The surface that the binder covered on its target, an ArsR family transcriptional regulator from Burkholderiales, was largely helical, with leucines and a tryptophan lying among charged side chains. The binder was a three-helix minibinder of 94 residues.

The target sequence was: MQSSNLTRALLGTLADAYPCAMNVKALAGEVRCEPEALRKHLWLLHDLGAVCAQAEGGNFESASITDAGLALVRRHGGVAEHRSPRAMPH

The starting design was: SKIKKMIKKIIKIIIKLRKKLHKHKDIYKEEIKKAKSEEEIEKIEDEYSEDIVDIMEEILDYLEILFSLIDILERRNGGGSGEELIEIVIEKMN

Modelled complex:
């Protein structure tokens, strides 16, 4: 699997789960990635504000997409499968 | 190598964009504190939201390029060396 697609796959997967958080183990299975590599990508996305990642014992164990991250996904061709009426302007 | 030089340049760009993002967050917080009406708050939030998403998009575009270059390095060297550069990005952001 190419690492270049992982960031987009993570954002899309979390957008599909919005507003719920996903466990890192479940997320790693979904994108077919080692959990350690996944945590590095989550750290970057969390620092940018695109995801909200929750840590236990110094490691991220779950994450959810933020409203800003969701807007980013929707801007670039990904339409979340369960679109909120609130996602569209009035 | 040429690829390693490109990776280092992209990491510097991402770090600059991250600093720009944090500056916008600080400006937003100060402007919200000064806002005196719901109309002012909505305007500030709309401008902030658009700016932040623009910067995030740029960072993600560079991250995709960065990880593509790291994949190339891992294939050329038999794996391993590209992971050290990812750690450098995380380290500089801490």
């Amino acid at each position: 699997m190419q690492s270049s697609n992982l960031t987009r796959a993570l954002l899309g997967t979390l957008a599909d789960a919005y507003p719920c958080a996903m466990n890192v183990k479940a997320l790693a299975g979904e994108v077919r990635c080692e959990p350690e590599a996944l945590r590095k990508h989550l750290w970057l996305l969390h620092d940018l504000g695109a995801v909200c990642a929750q840590a236990e014992g110094g490691n991220f164990e779950s994450a959810s997409i933020t409203d800003a991250g969701l807007a980013l996904v929707r801007r670039h061709g990904g339409v979340a499968e369960h679109r909120s009426p609130r996602a569209m302007p009035h | 190598s040429k690829i390693k030089k490109m990776i280092k340049k992209i990491i510097k760009i991402i770090i600059k964009l991250r600093k720009k993002l944090h500056k916008h967050k600080d400006i937003y917080k100060e402007e919200i504190k000064k806002a005196k009406s719901e109309e002012e708050i909505e305007k500030i939030e709309d401008e902030y939201s658009e700016d932040i998403v623009d910067i995030m998009e740029e960072i993600l575009d560079y991250l995709e390029i960065l990880f593509s270059l790291i994949d190339i390095l891992e294939r050329r060297n038999g794996g391993g060396s590209g992971e050290e550069l990812i750690e450098i990005v995380i380290e500089k952001m801490n």

All structures and binding effects were computed rather than measured, and may be mistaken. In the starting model, binder helix 1 lay against target Asp47 and Leu48, helix 2 reached Arg8, Leu72 and Arg75, and helix 3 covered Lys40, Trp43 and Leu44. Each step mutated the running best, initially this design.

In the first step, the E57L/R75Q variant was predicted to bind less tightly than the starting design. Binder Glu57, in helix 2, had rested against target Leu72, paired with Arg75 and hydrogen-bonded to His76, whereas the binder's own Arg75 had no stable contact. Leucine cannot make those polar bonds, a plausible cause, but the variant could not be placed reliably and was discarded.

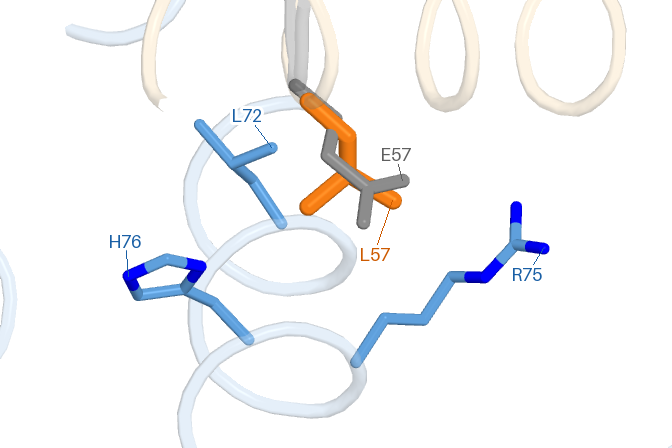
E57L is shown near target Leu72, Arg75 and His76, with the old side chain gray, the new one orange and target residues blue. Only one of the repeated predictions is pictured each time, with dashes for its possible hydrogen bonds; some don't hold up in repeat predictions, and the text doesn't count them.

With L21W/E87Q in place, the modelled binder engaged the target far worse. Binder Leu21, in helix 1, had touched target Leu48, and Glu87, in helix 3, had formed a salt bridge with target Lys40. Either the bulk of tryptophan or the lost charge could have been responsible; no dependable structure emerged to distinguish them.

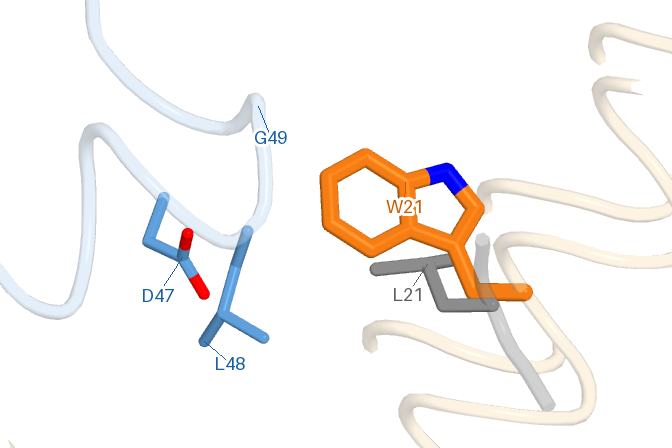
L21W is shown beside target Asp47, Leu48 and Gly49.

With R18K/D54Y included, the binder was expected to underperform the running best. In helix 1, Lys18 kept the salt bridge to target Asp47 but lacked arginine's packing against it. In helix 2, Tyr54 leaned on target Arg75 where aspartate had paired with its charge. Binder Leu21 also lost target Leu48, and neither mutation could be blamed separately.

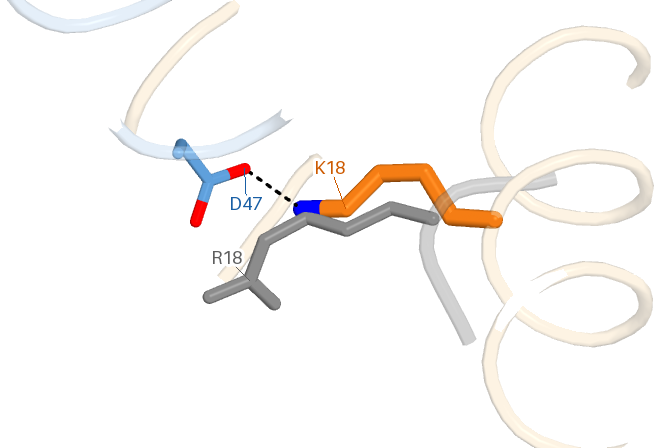
R18K is shown with target Asp47.

With I86F, the binder was predicted to bind the target more avidly. Ile86, in helix 3, had only grazed target Lys40, whereas phenylalanine packed against Lys40, His41 and Leu44. The larger ring probably covered nonpolar surface that isoleucine could not reach. In helix 1, binder His22 also gained a hydrogen bond to target Asp47, and Lys25 gained one to that residue's backbone. The mutation was carried forward.

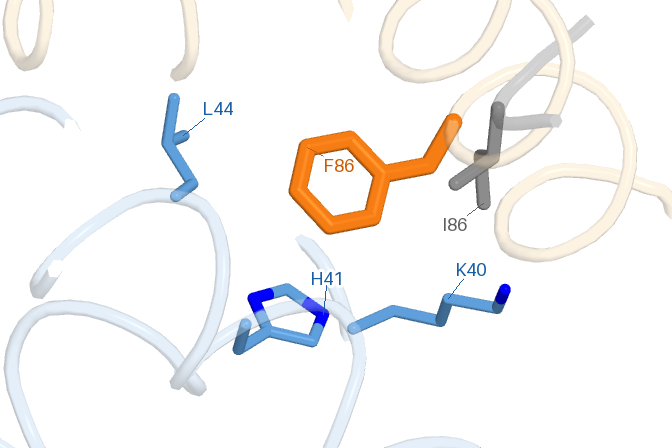
I86F is shown among target Lys40, His41 and Leu44.

Once E57S/D71W was introduced, the computed interaction weakened. Binder Ser57 still hydrogen-bonded to target His76 but, being short and neutral, gave up the bridge to Arg75 and the packing on Leu72 and His76. Further along helix 2, Trp71 reached target Met1 where aspartate had lacked a partner, which apparently did not offset the losses.

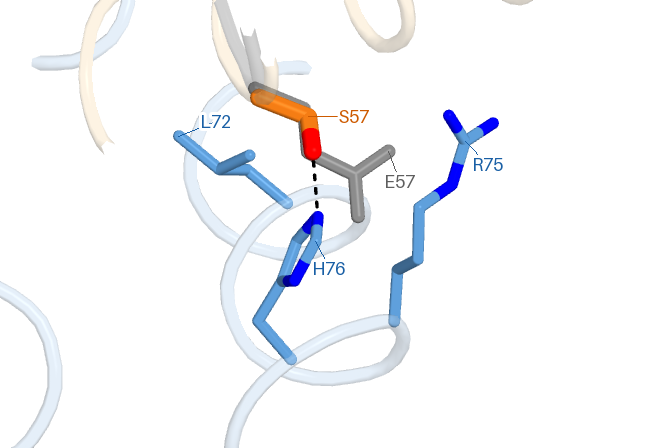
E57S is shown near target Leu72, Arg75 and His76.

Taken alone, E57R gave a variant predicted to bind less tightly than the running best. Binder Arg57 still lay against target Leu72 and His76, but the salt bridge to Arg75 and the hydrogen bond to His76 disappeared. Packing therefore seemed insufficient here, and a positive charge probably suited this basic patch poorly.

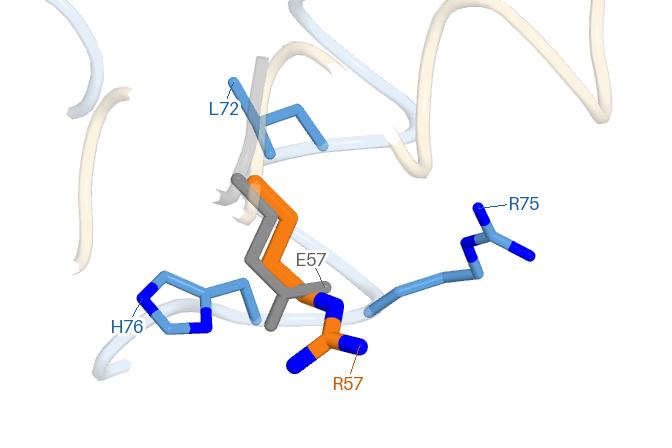
E57R is shown alongside target Leu72, Arg75 and His76.

With S68G in place, the target was engaged about as well as by the running best, according to the prediction. Ser68, in helix 2, had no consistent partner, and glycine merely brushed target Ser4. The position appeared to contribute little to the interface, and serine was retained.

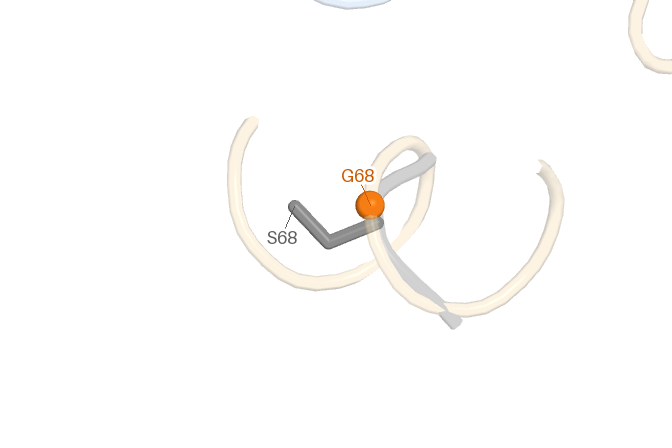
S68G is shown with no target residue near enough to draw.

Carrying R18E, the binder was expected to fall short of the running best. Binder Arg18 had formed a salt bridge with target Asp47, and glutamate instead set one negative charge beside another. Exchanging attraction for repulsion was the likely cause.

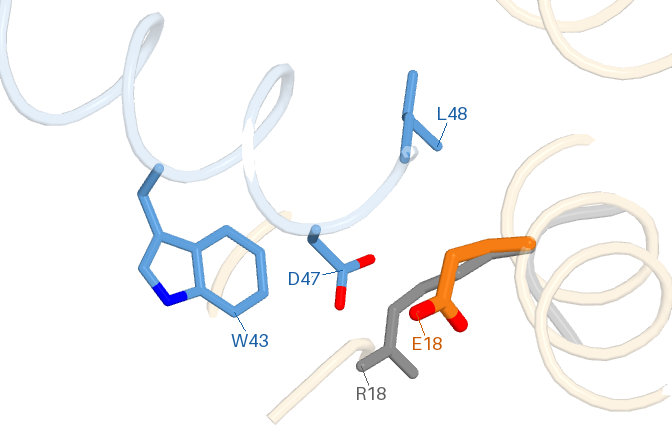
R18E is shown near target Trp43, Asp47 and Leu48.

With R18Y/D71S/E83D, the binder was predicted to bind far less avidly. Tyrosine removed the charge that had paired binder Arg18 with target Asp47, while aspartate shortened Glu83, a helix 3 residue hydrogen-bonded to target Ser3. Binder Asp71 had made no lasting contact. Without a trustworthy model of the complex, the loss could not be apportioned.

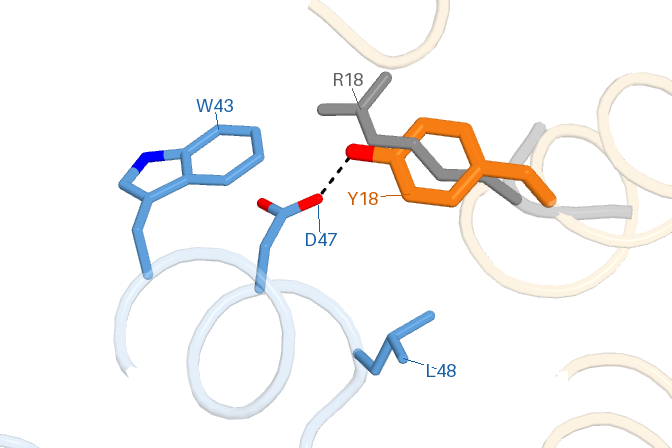
R18Y is shown beside target Trp43, Asp47 and Leu48.

Once V53Q/D54T was introduced into helix 2, the modelled interaction weakened greatly. Binder Val53 had nestled among target Ala68, Ala71, Leu72 and Arg75, which glutamine only skimmed, and Thr54 lost aspartate's salt bridge to Arg75. The binder shifted, shedding contacts with target Asp47 and Leu48. A longer, polar side chain probably fitted this largely nonpolar patch badly, although the missing charge may also have mattered.

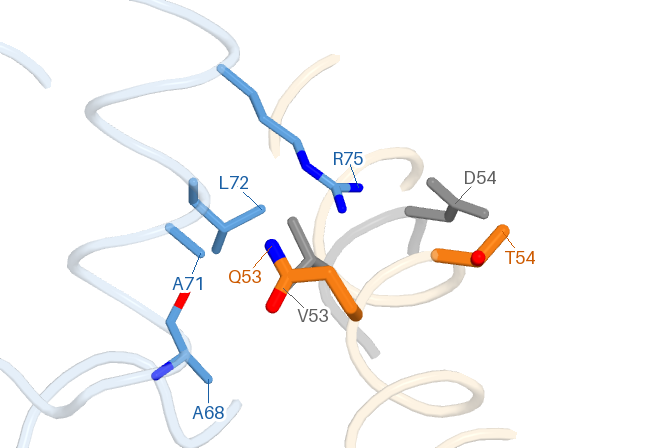
V53Q/D54T is shown with target Ala68, Ala71, Leu72 and Arg75.

The E64K/N94Q variant was predicted to bind more tightly than the running best, which until then carried only I86F. At the binder's C-terminus, Gln94 settled against target Trp43, which the shorter asparagine had scarcely reached. In helix 2, Lys64 gave up glutamate's salt bridge to target Arg8 and only lightly touched Ser4. The contacts offered no clear benefit for lysine, but the mutations were not separated, and both were kept.

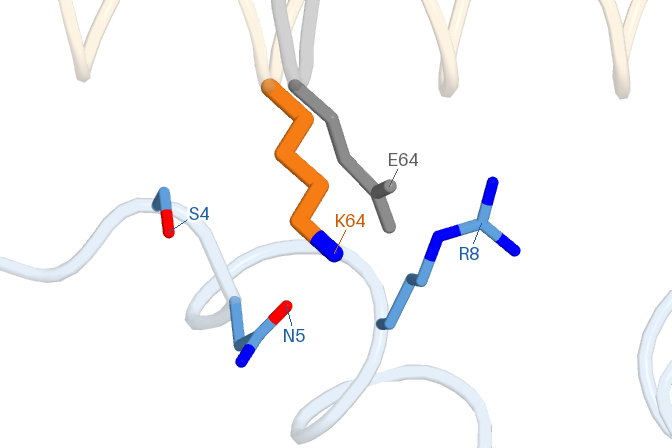
E64K is shown near target Ser4, Asn5 and Arg8.

With R18H/E57D in place, the modelled binder engaged the target better still. Binder Asp57 preserved glutamate's contacts with target Leu72, Arg75 and His76, and added a salt bridge and a backbone hydrogen bond with Arg8. The shorter acid thus seemed well placed to serve both arginines. Binder His18 held target Asp47 by a hydrogen bond instead of a salt bridge, and binder Glu83 gained a bridge to target Lys40. Both mutations were carried forward, their individual shares unknown.

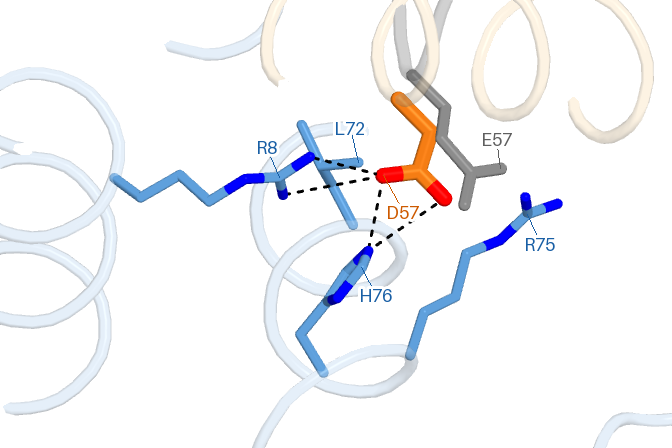
E57D is shown among target Arg8, Leu72, Arg75 and His76.

With D54N/L63F included, the binder was expected to underperform the running best. Binder Asn54 reduced the salt bridge with target Arg75 to a hydrogen bond, while Phe63, also in helix 2, met target Leu44 where leucine had met Thr7. Every replacement of Asp54 had now accompanied a setback, suggesting that its charge was useful, though none had been tested alone.

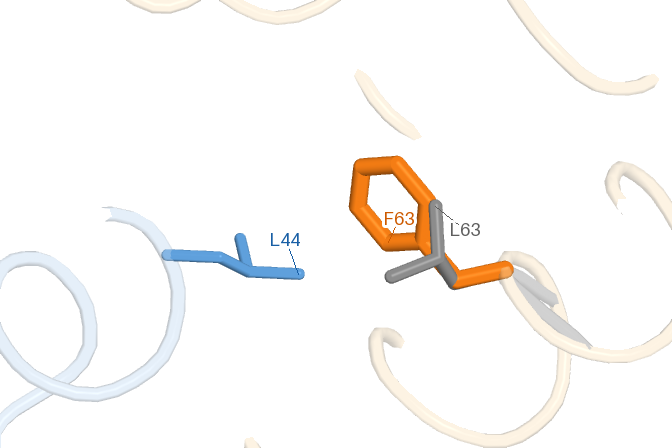
L63F is shown near target Leu44, with the old binder laid onto the new pose.

With S49L, the binder was predicted to bind much less avidly. Ser49, in helix 2, had made no regular contact, and leucine now pressed against target Arg8. Elsewhere, binder Lys64 lost target Asn5, and binder Glu83 lost its bonds to target Gln2 and Lys40. The added bulk may have disturbed the seating of the target's N-terminal segment, although the contacts did not fully explain so large a loss.

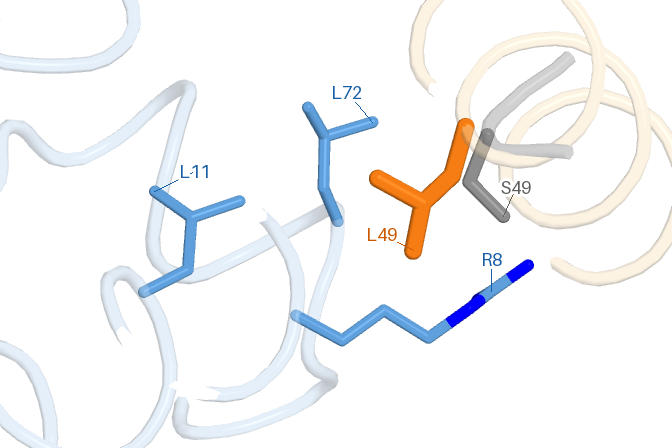
S49L is shown near target Arg8, Leu11 and Leu72, with the old binder superposed on the new pose.

Once L21F/K25L/M56I was introduced, the computed interaction strengthened. In helix 1, Phe21 took over leucine's contact with target Leu48, and Leu25 relinquished lysine's faint touch on Asp47. In helix 2, Ile56 kept methionine's packing against target Leu48 and Leu72 but not Gly49, Ala50 or Ala68. Since contacts were lost, they did not readily explain the gain; an aromatic ring and a less flexible branched chain may have fitted better around target Leu48. All three mutations were kept.

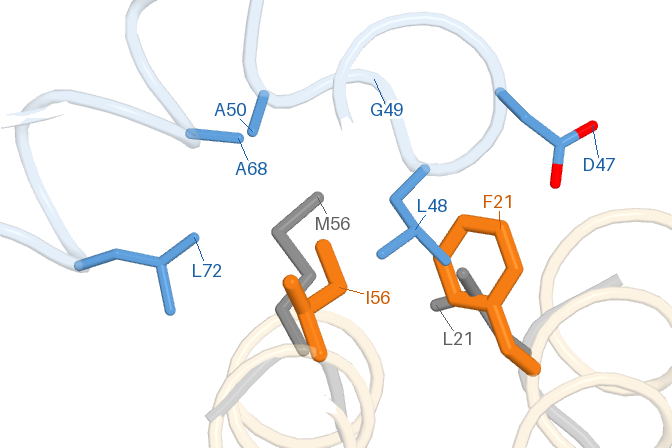
L21F/M56I is shown with target Asp47, Leu48, Gly49, Ala50, Ala68 and Leu72.

Taken alone, I59M yielded a variant predicted to bind less tightly than the running best. Both side chains at this helix 2 position lay against target Leu48, so the contacts left the result unexplained. Flexible methionine may have been more costly to hold in place than isoleucine.

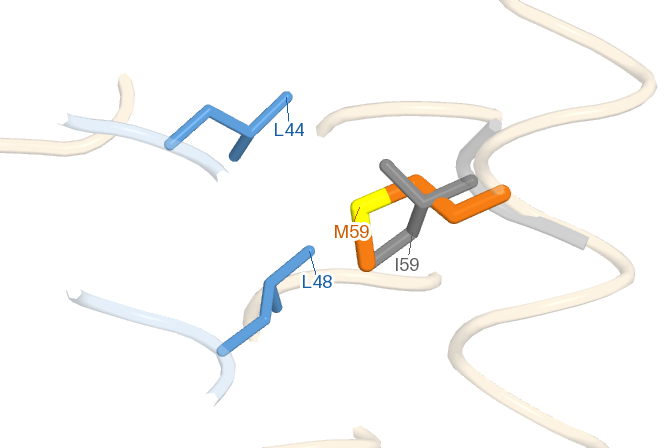
I59M is shown beside target Leu44 and Leu48.

With E50V/L60Q/D61K in place in helix 2, predicted engagement of the target was far worse. Binder Glu50 had hardly reached target Arg75, but Leu60 had packed against target Thr7, Arg8 and Leu45, and Asp61 had paired with Arg8. The variant had no reliable placement. A polar amide at a packed position and a positive charge facing arginine were both plausible causes.

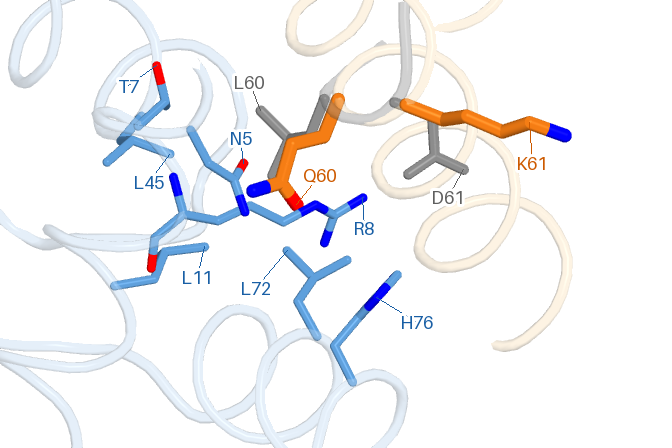
L60Q/D61K is shown near target Thr7, Arg8, Leu45 and their neighbours, with the variant laid onto the earlier design's pose.

The best design overall combined R18H/L21F/K25L/M56I/E57D/E64K/I86F/N94Q. It was predicted to bind far better than the starting design, and its interface was modelled with confidence.

Its sequence was: SKIKKMIKKIIKIIIKLHKKFHKHLDIYKEEIKKAKSEEEIEKIEDEYSEDIVDIIDEILDYLKILFSLIDILERRNGGGSGEELFEIVIEKMQ

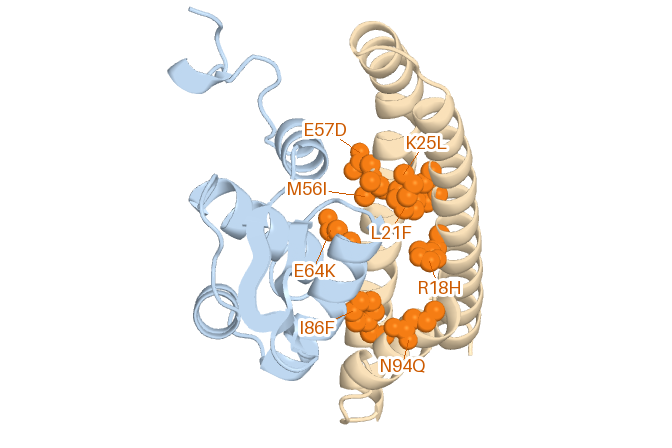
The whole final complex is shown with the target pale blue, the binder pale orange and side chains that differ from the start as orange spheres.

The predictions favored a nonpolar centre bordered by complementary polar groups. Binder Phe21, Ile56 and Ile59 surrounded target Leu48, while binder Val53 and Leu60 met target Leu72 and Leu45, respectively. An aromatic ring at binder position 86, against target Lys40, His41 and Leu44, was the only gain traced to a single mutation. Facing target Arg8 and Arg75, the preferred designs carried acids at binder positions 54, 57 and 61, with the strongest evidence at 57. Histidine at binder position 18, hydrogen-bonded to target Asp47, and glutamine at 94, against target Trp43, each belonged to a successful pair of mutations.

The predictions disfavored like charges at binder positions 18 and 57, leucine at 49 and methionine at 59. Less directly, because other mutations accompanied them, they argued against glutamine at 53 or 60, tryptophan at 21 and removal of the acid at 54.